The target is a HIT family protein from Methanomicrobiales.

Target sequence: MTELTCPFCFPDKNDIIFQNSLWYARWDAFPATPGHLLVIPFRHCPDIFSTTPEEQAALPEMLFSTRALLEERFTPAGYNIVINTGAAADQRVMHCHVHLIPRYNEESKNPPGGIRGFVMERP

Starting minibinder sequence: MRTQRMTAFDLPVVVEIDEEKNSAKVRIESEDGKVLAEGSAKFKDDGSAIARLEADGRKYAVVVRKNALMPVLANEDKDLQ

Every structure and binding outcome described here was computed, and none was measured in an experiment.

## Mutant 1: M70E

The binder's Met70 sat in a loop, resting against the target's Asn20 and Ser21. With the edit M70E, predicted affinity rose, and this mutant became the running best.

Glu70 stayed against both target residues and added hydrogen bonds to them, including to the backbone of Ser21. A carboxylate can accept hydrogen bonds that methionine forms poorly, which probably outweighed the like charge of the target's nearby Glu61.

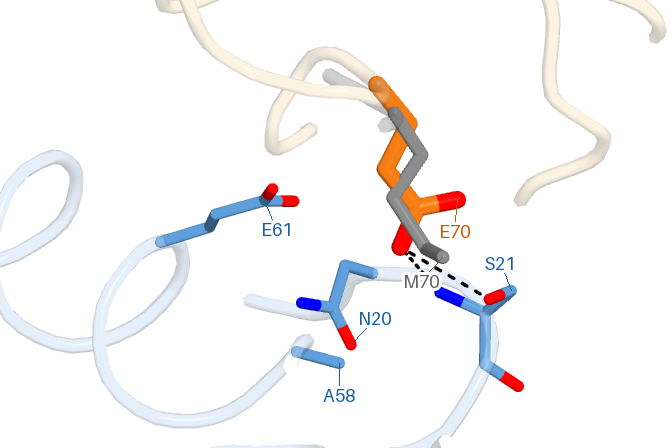
M70E beside target Asn20, Ser21 and Glu61, with the old side chain in gray, the new one in orange and target residues in blue. In every panel, a dashed line is a polar contact in that particular model; some don't hold up in repeat predictions, and the text doesn't count them.

## Mutant 2: S48I

S48I replaced a serine on the binder's fifth strand that only grazed the target's helical Ala68. The edit was computed to be favorable and was carried forward.

Ile48 packed against that alanine, while the binder's Ile50 lost contact with it and the binder's Leu69 stopped packing against target Glu61. A larger nonpolar side chain likely covered the alanine's methyl group better than a short, polar serine could.

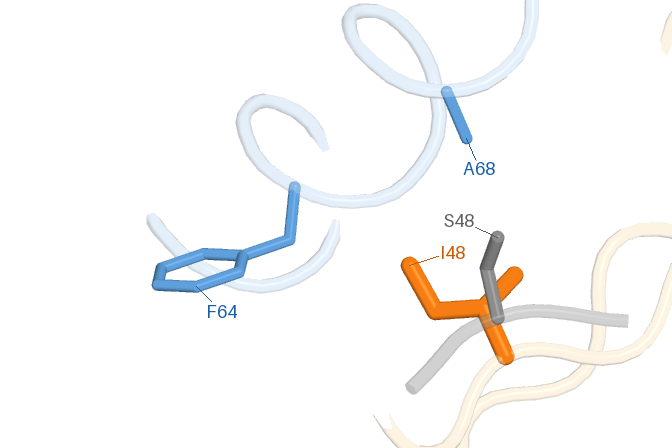
S48I with the target's Phe64 and Ala68.

## Mutant 3: K78V

Lys78, in a loop near the binder's C-terminus, lay against the target's Asn14. K78V left predicted affinity about where it was, so the running best did not change.

Val78 touched the target's Ile17 instead. One contact was apparently exchanged for another of similar worth, even though the new one paired nonpolar side chains.

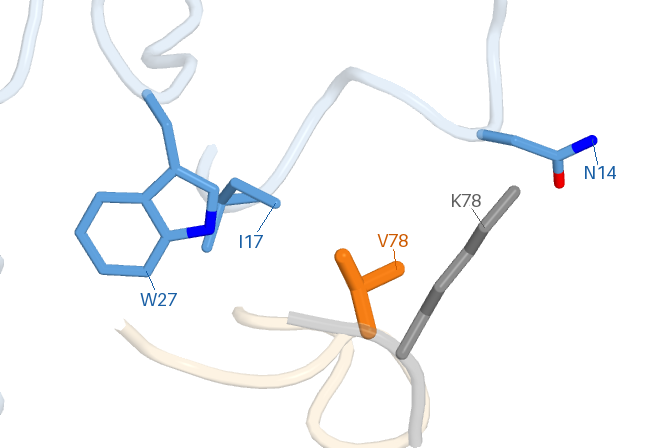
K78V with the target's Asn14, Ile17 and Trp27.

## Mutant 4: M6H

On the binder's first strand, M6H changed a methionine that leaned on the target's Asn20. This mutant was predicted to bind worse and was set aside.

His6 contacted target Asn20 and Ser21 and hydrogen-bonded to the Asn20 backbone, so the contacts alone did not explain the loss. Flexible methionine may fit here more easily than a rigid, polar ring.

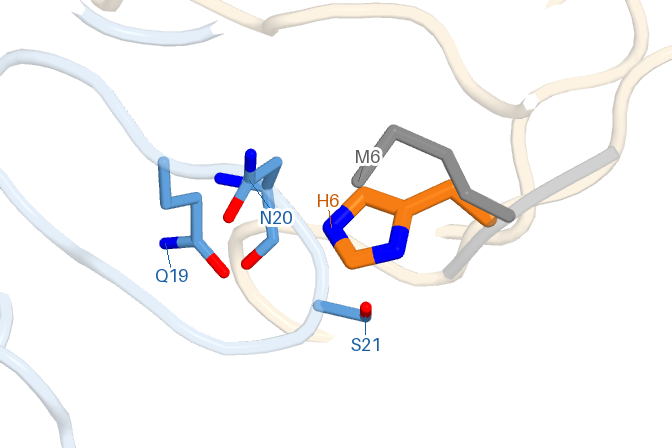
M6H with the target's Gln19, Asn20 and Ser21.

## Mutant 5: M6Y and A74L

M6Y altered the same methionine next to target Asn20, while A74L replaced an alanine on the binder's seventh strand that touched target Phe18. Predicted affinity fell sharply, and neither edit was kept.

The complex could not be modelled reliably, leaving no new contacts to interpret. Both edits added bulk, so crowding was plausible, but the pair could not show which position was responsible.

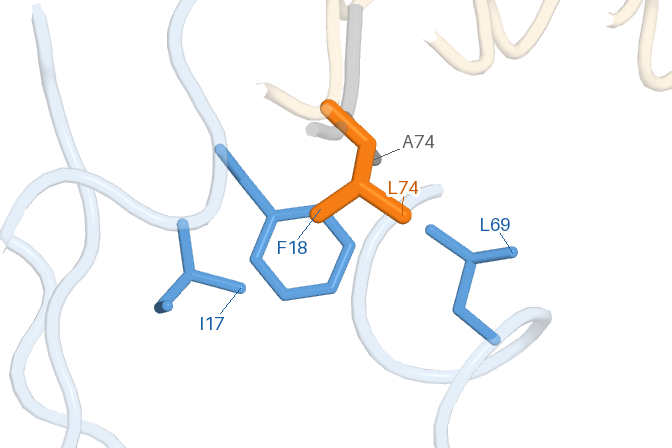
A74L with the target's Ile17, Phe18 and Leu69.

## Mutant 6: K21D and E70M

K21D reversed the charge of a binder loop residue with no lasting target contact. E70M removed the glutamate that lay against target Asn20 and hydrogen-bonded to Ser21. Together they were predicted to impair binding, and the running best stood.

Met70 still touched both target residues, but the hydrogen bonds were gone. That loss was the likelier cause given the first mutant, although a contribution from Asp21 in the binder could not be excluded.

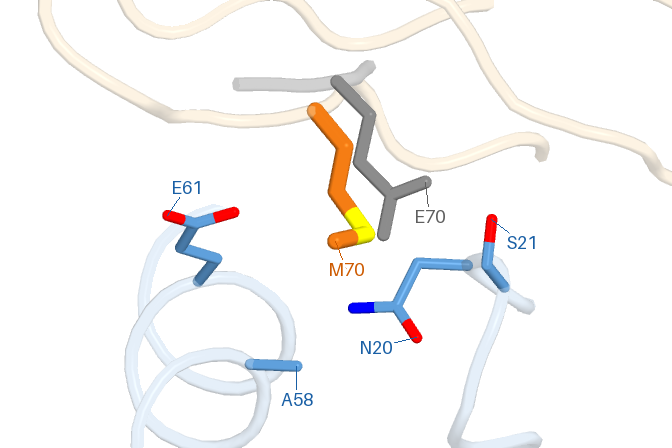
E70M with the target's Asn20, Ser21 and Glu61.

## Mutant 7: F9P and A68G

F9P replaced a binder loop phenylalanine that touched target Ile16 and Gln19, and A68G trimmed an alanine in another loop that touched target Glu61. The mutant was predicted to bind better, and both edits entered the running best.

Pro9 met the target's Phe42, while Gly68 only brushed Glu61. The backbone of the binder's Thr7 gained a hydrogen bond to target Ser21, and the binder's Leu69 settled back against Glu61. Meanwhile, binder Ala61, Lys78 and Leu80 lost their packing with target Leu69, Asn14 and Trp27, respectively. Proline restricts a backbone and glycine frees it, so the loops may have found a better fit, but neither edit could be credited alone.

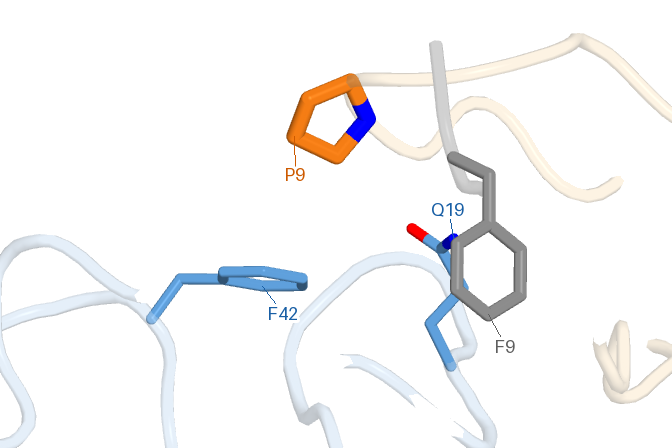
F9P with the target's Gln19 and Phe42, the old binder overlaid on the new pose.

## Mutant 8: A74S

A74S added a hydroxyl to the binder's Ala74, whose methyl group rested on target Phe18. The change was computed to be unfavorable, and alanine stayed.

Ser74 still touched Phe18, and binder Lys78 regained target Asn14. However, target Ser21 lost its hydrogen bond with the binder's Thr7 backbone and its packing with Glu70. A hydroxyl is costly to remove from water without a bonding partner, which may be why it suited this nonpolar spot poorly.

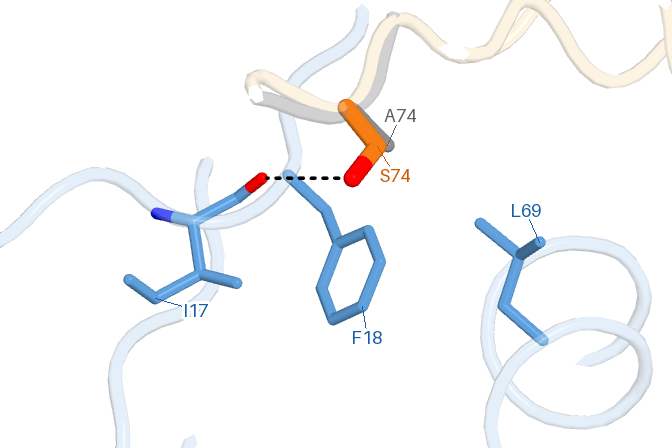
A74S with the target's Ile17, Phe18 and Leu69.

## Mutant 9: K42E

Lys42, on the binder's fourth strand, made no persistent contact with the target. Reversing its charge with K42E was computed to be roughly neutral, and the edit was not adopted.

Glu42 did not engage the target either, suggesting that charge this far from the interface mattered little.

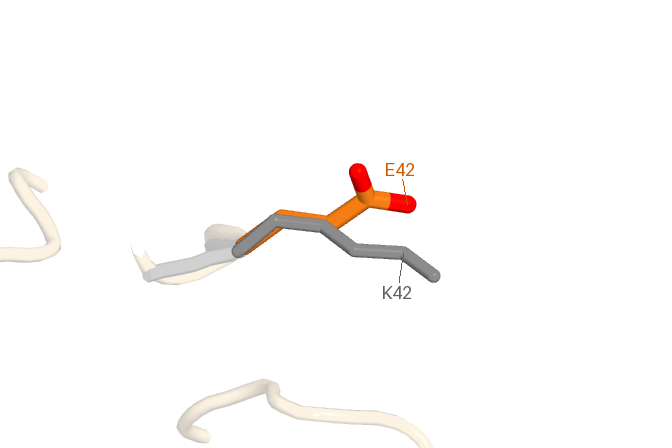
K42E, with no target residue near enough to be drawn.

## Mutant 10: N67L

N67L put leucine in place of a binder loop asparagine that had no regular partner on the target. Predicted affinity fell, so Asn67 was retained.

Leu67 found no partner either. The nearby binder residue Glu70 gained a hydrogen bond to target Asn20 but stopped packing against Ser21, a trade that did not clearly explain the result. Asparagine adopts turn conformations that leucine disfavors, so the loop's shape may have suffered.

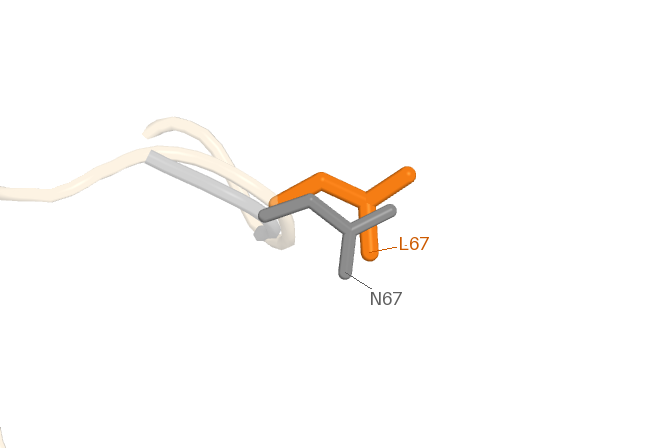
N67L, with no target residue within drawing range.

## Mutant 11: K78P

In the running best, the binder's loop residue Lys78 no longer held a steady target contact. K78P was predicted to improve binding and was carried forward.

Pro78 also stayed clear of the target, but the residues after it gained contacts. The backbone of binder Leu80 hydrogen-bonded to target Trp27, and binder Gln81 both packed against and hydrogen-bonded to target Arg73. Since valine here had made no difference in an earlier design, the benefit probably came from proline's rigid backbone steering the tail rather than from removing lysine.

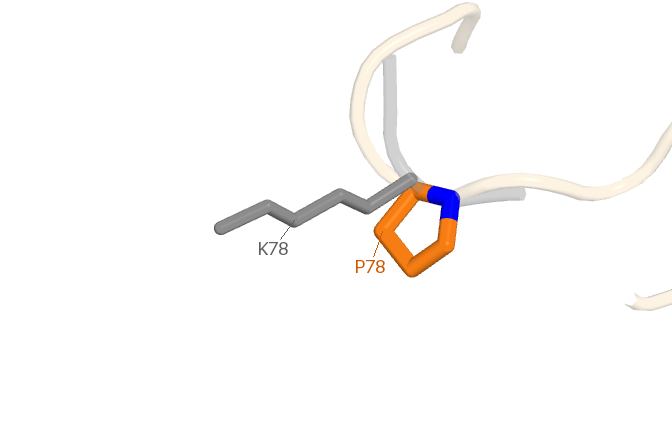
K78P, with no target residue close enough to appear.

## Mutant 12: G68N and V72H

G68N changed the binder loop glycine that skimmed target Glu61. V72H replaced a seventh-strand valine nestled among target Phe18, Met62 and Ser65. The pair was computed to be strongly unfavorable and was discarded.

No dependable bound arrangement emerged. A larger, polar histidine may not have fitted the valine's mostly nonpolar site, though the loss of glycine's flexibility could also have contributed.

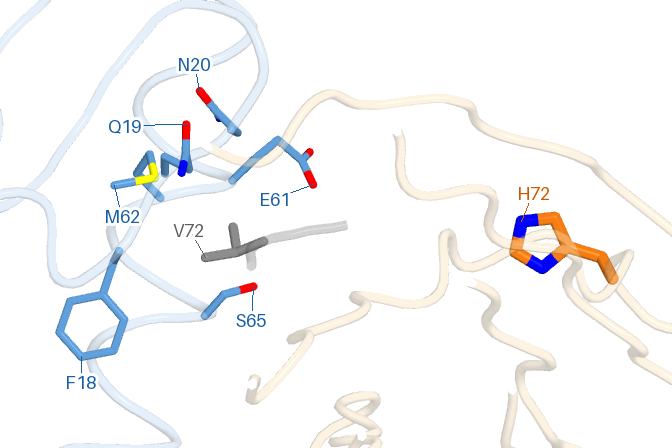
V72H overlaid on the earlier design's pose, among target residues including Phe18, Met62 and Ser65.

## Mutant 13: N75F

The binder's Asn75, on the seventh strand, formed a backbone-to-backbone hydrogen bond with target Ile17. With N75F the design was predicted to bind worse, and the edit was dropped.

Phe75 kept that bond and added packing against target Ile16 and Gln19. In the binder's tail, however, Leu80 left target Asn14 and switched its backbone hydrogen bond from target Trp27 to Arg73, while Gln81 lost its hydrogen bond to that arginine. The ring's local gains seem to have been outweighed by disturbance of the tail.

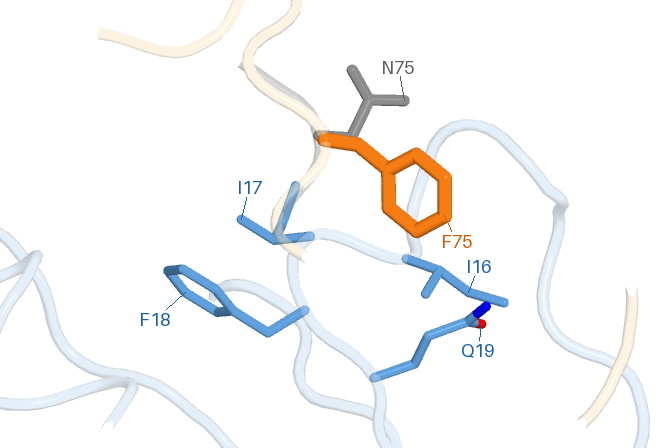
N75F with the target's Ile16, Ile17, Phe18 and Gln19.

## Mutant 14: A74Q

A74Q placed a long, polar side chain where the binder's Ala74 met target Phe18. Predicted affinity fell steeply, leaving the running best unchanged.

Gln74 still contacted Phe18, but binder Leu69, Leu80 and Gln81 lost their packing with target Glu61, Asn14 and Arg73, respectively. Such scattered losses suggested that the extra bulk shifted the binder. Along with the serine mutant and the leucine-containing pair, this pointed to a site that prefers a side chain both small and nonpolar.

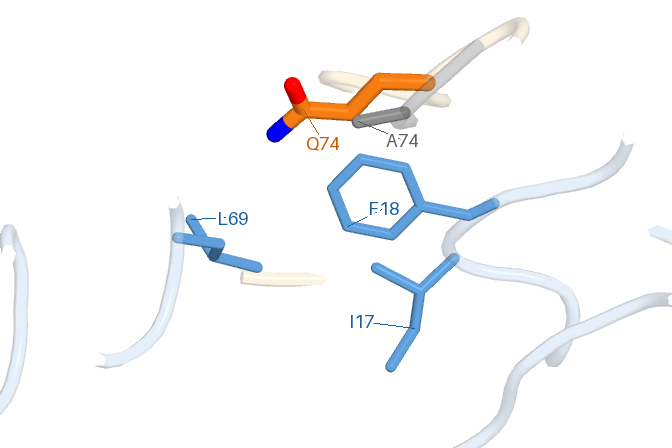
A74Q with the target's Ile17, Phe18 and Leu69.

## Mutant 15: M6S and L73Q

M6S shortened the binder's Met6, which by then lay against target Gln19 and Asn20. L73Q changed a seventh-strand leucine whose backbone paired with that of Gln19. These edits were predicted to impair binding severely, and neither was retained.

Gln73 preserved the backbone bond, but Ser6 scarcely reached target Asn20 and Ser21. Binder Thr7 lost its hydrogen bonds to Ser21, while binder Ala8 picked up contact with Asn20. Replacing nonpolar side chains with polar ones may have loosened support for the Thr7 loop, though each edit's share was unknown.

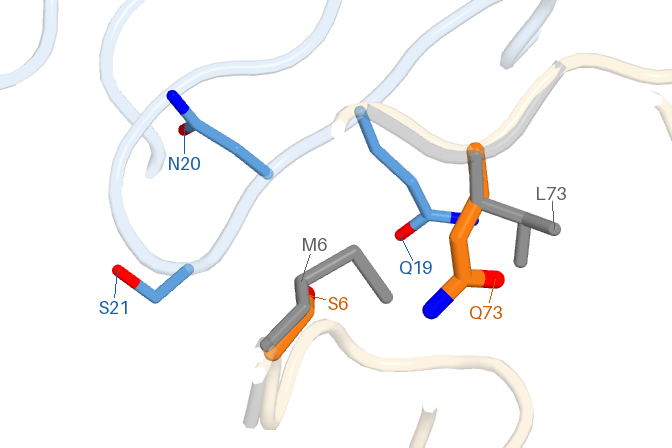
L73Q and M6S with the target's Gln19, Asn20 and Ser21.

## Mutant 16: L69Y

The binder's loop residue Leu69 held target Glu61 through packing and a backbone hydrogen bond. L69Y was computed to be unfavorable, so leucine remained.

Tyr69 kept both interactions. Binder Glu70 gained a hydrogen bond to target Asn20, while binder Thr7 lost one to Ser21. These changes gave no clear explanation, although the larger ring may have nudged neighboring loops.

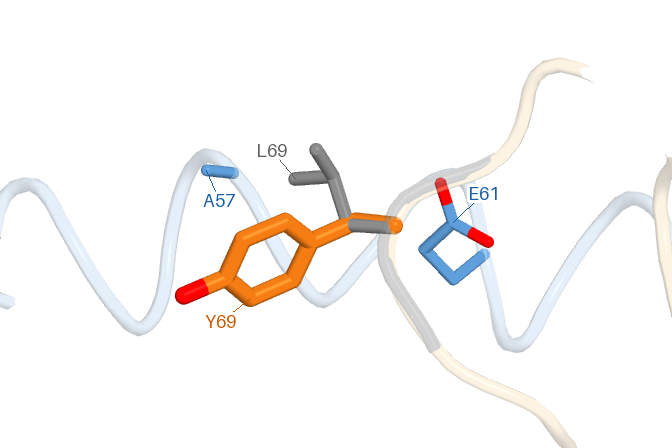
L69Y with the target's Ala57 and Glu61.

## Mutant 17: R65Y

R65Y replaced an arginine on the binder's sixth strand that formed a salt bridge with target Glu61 and lay against Phe64. This mutant was predicted to bind far worse and was not kept.

The binder could no longer be placed on the target with confidence. Arginine offers both a long packing surface and a positive tip, and the neutral, stiffer tyrosine probably could not fill both roles.

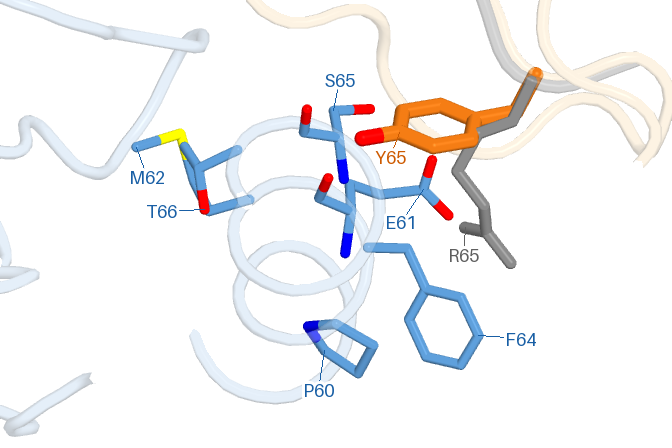
R65Y overlaid on the earlier design's pose, with target residues including Glu61, Phe64 and Ser65.

## The final design and what the predictions favor

The best design overall was mutant 11, which carried F9P, S48I, A68G, M70E and K78P. It was predicted to bind far better than the starting design, with a confidently modelled interface.

Final sequence: MRTQRMTAPDLPVVVEIDEEKNSAKVRIESEDGKVLAEGSAKFKDDGIAIARLEADGRKYAVVVRKNGLEPVLANEDPDLQ

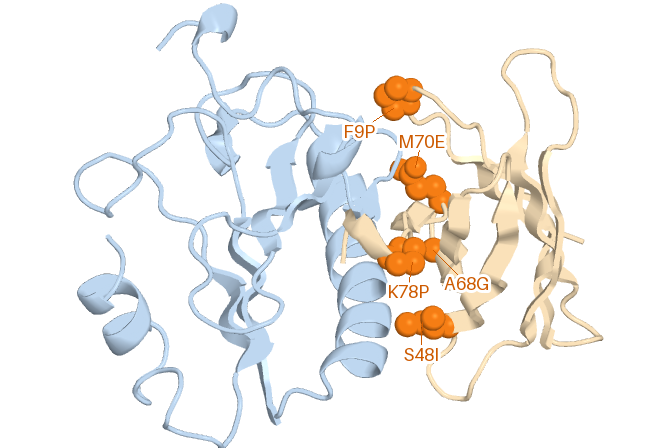
The whole final complex, with the target in pale blue, the binder in pale orange and side chains that differ from the start as orange spheres.

The predictions favor a binder that pairs a strand with the target's, joining the backbones of binder Leu73 and Asn75 to target Gln19 and Ile17. Along that strand, target Phe18 is best met by compact nonpolar side chains, valine at 72 and especially alanine at 74. On the adjoining target helix, Ser65, Ala68 and Leu69 are covered by the binder's aliphatic Ile48, Ile50 and Val63. Binder Arg52 and Arg65 flank this patch with salt bridges to target Glu72 and Glu61, although positions 50, 52 and 63 were never varied.

Around the edges, the predictions favor glutamate at binder position 70 and threonine at 7 for hydrogen bonds to target Ser21, with a flexible methionine at 6. They also favor loop-shaping residues in the binder: Pro9 together with Gly68, Asn67, and Pro78, which appears to guide the tail toward target Trp27 and Arg73. They disfavor bulk or polarity at binder position 74, aromatic replacements at 65, 69 and 75, and probably a large polar residue at 72.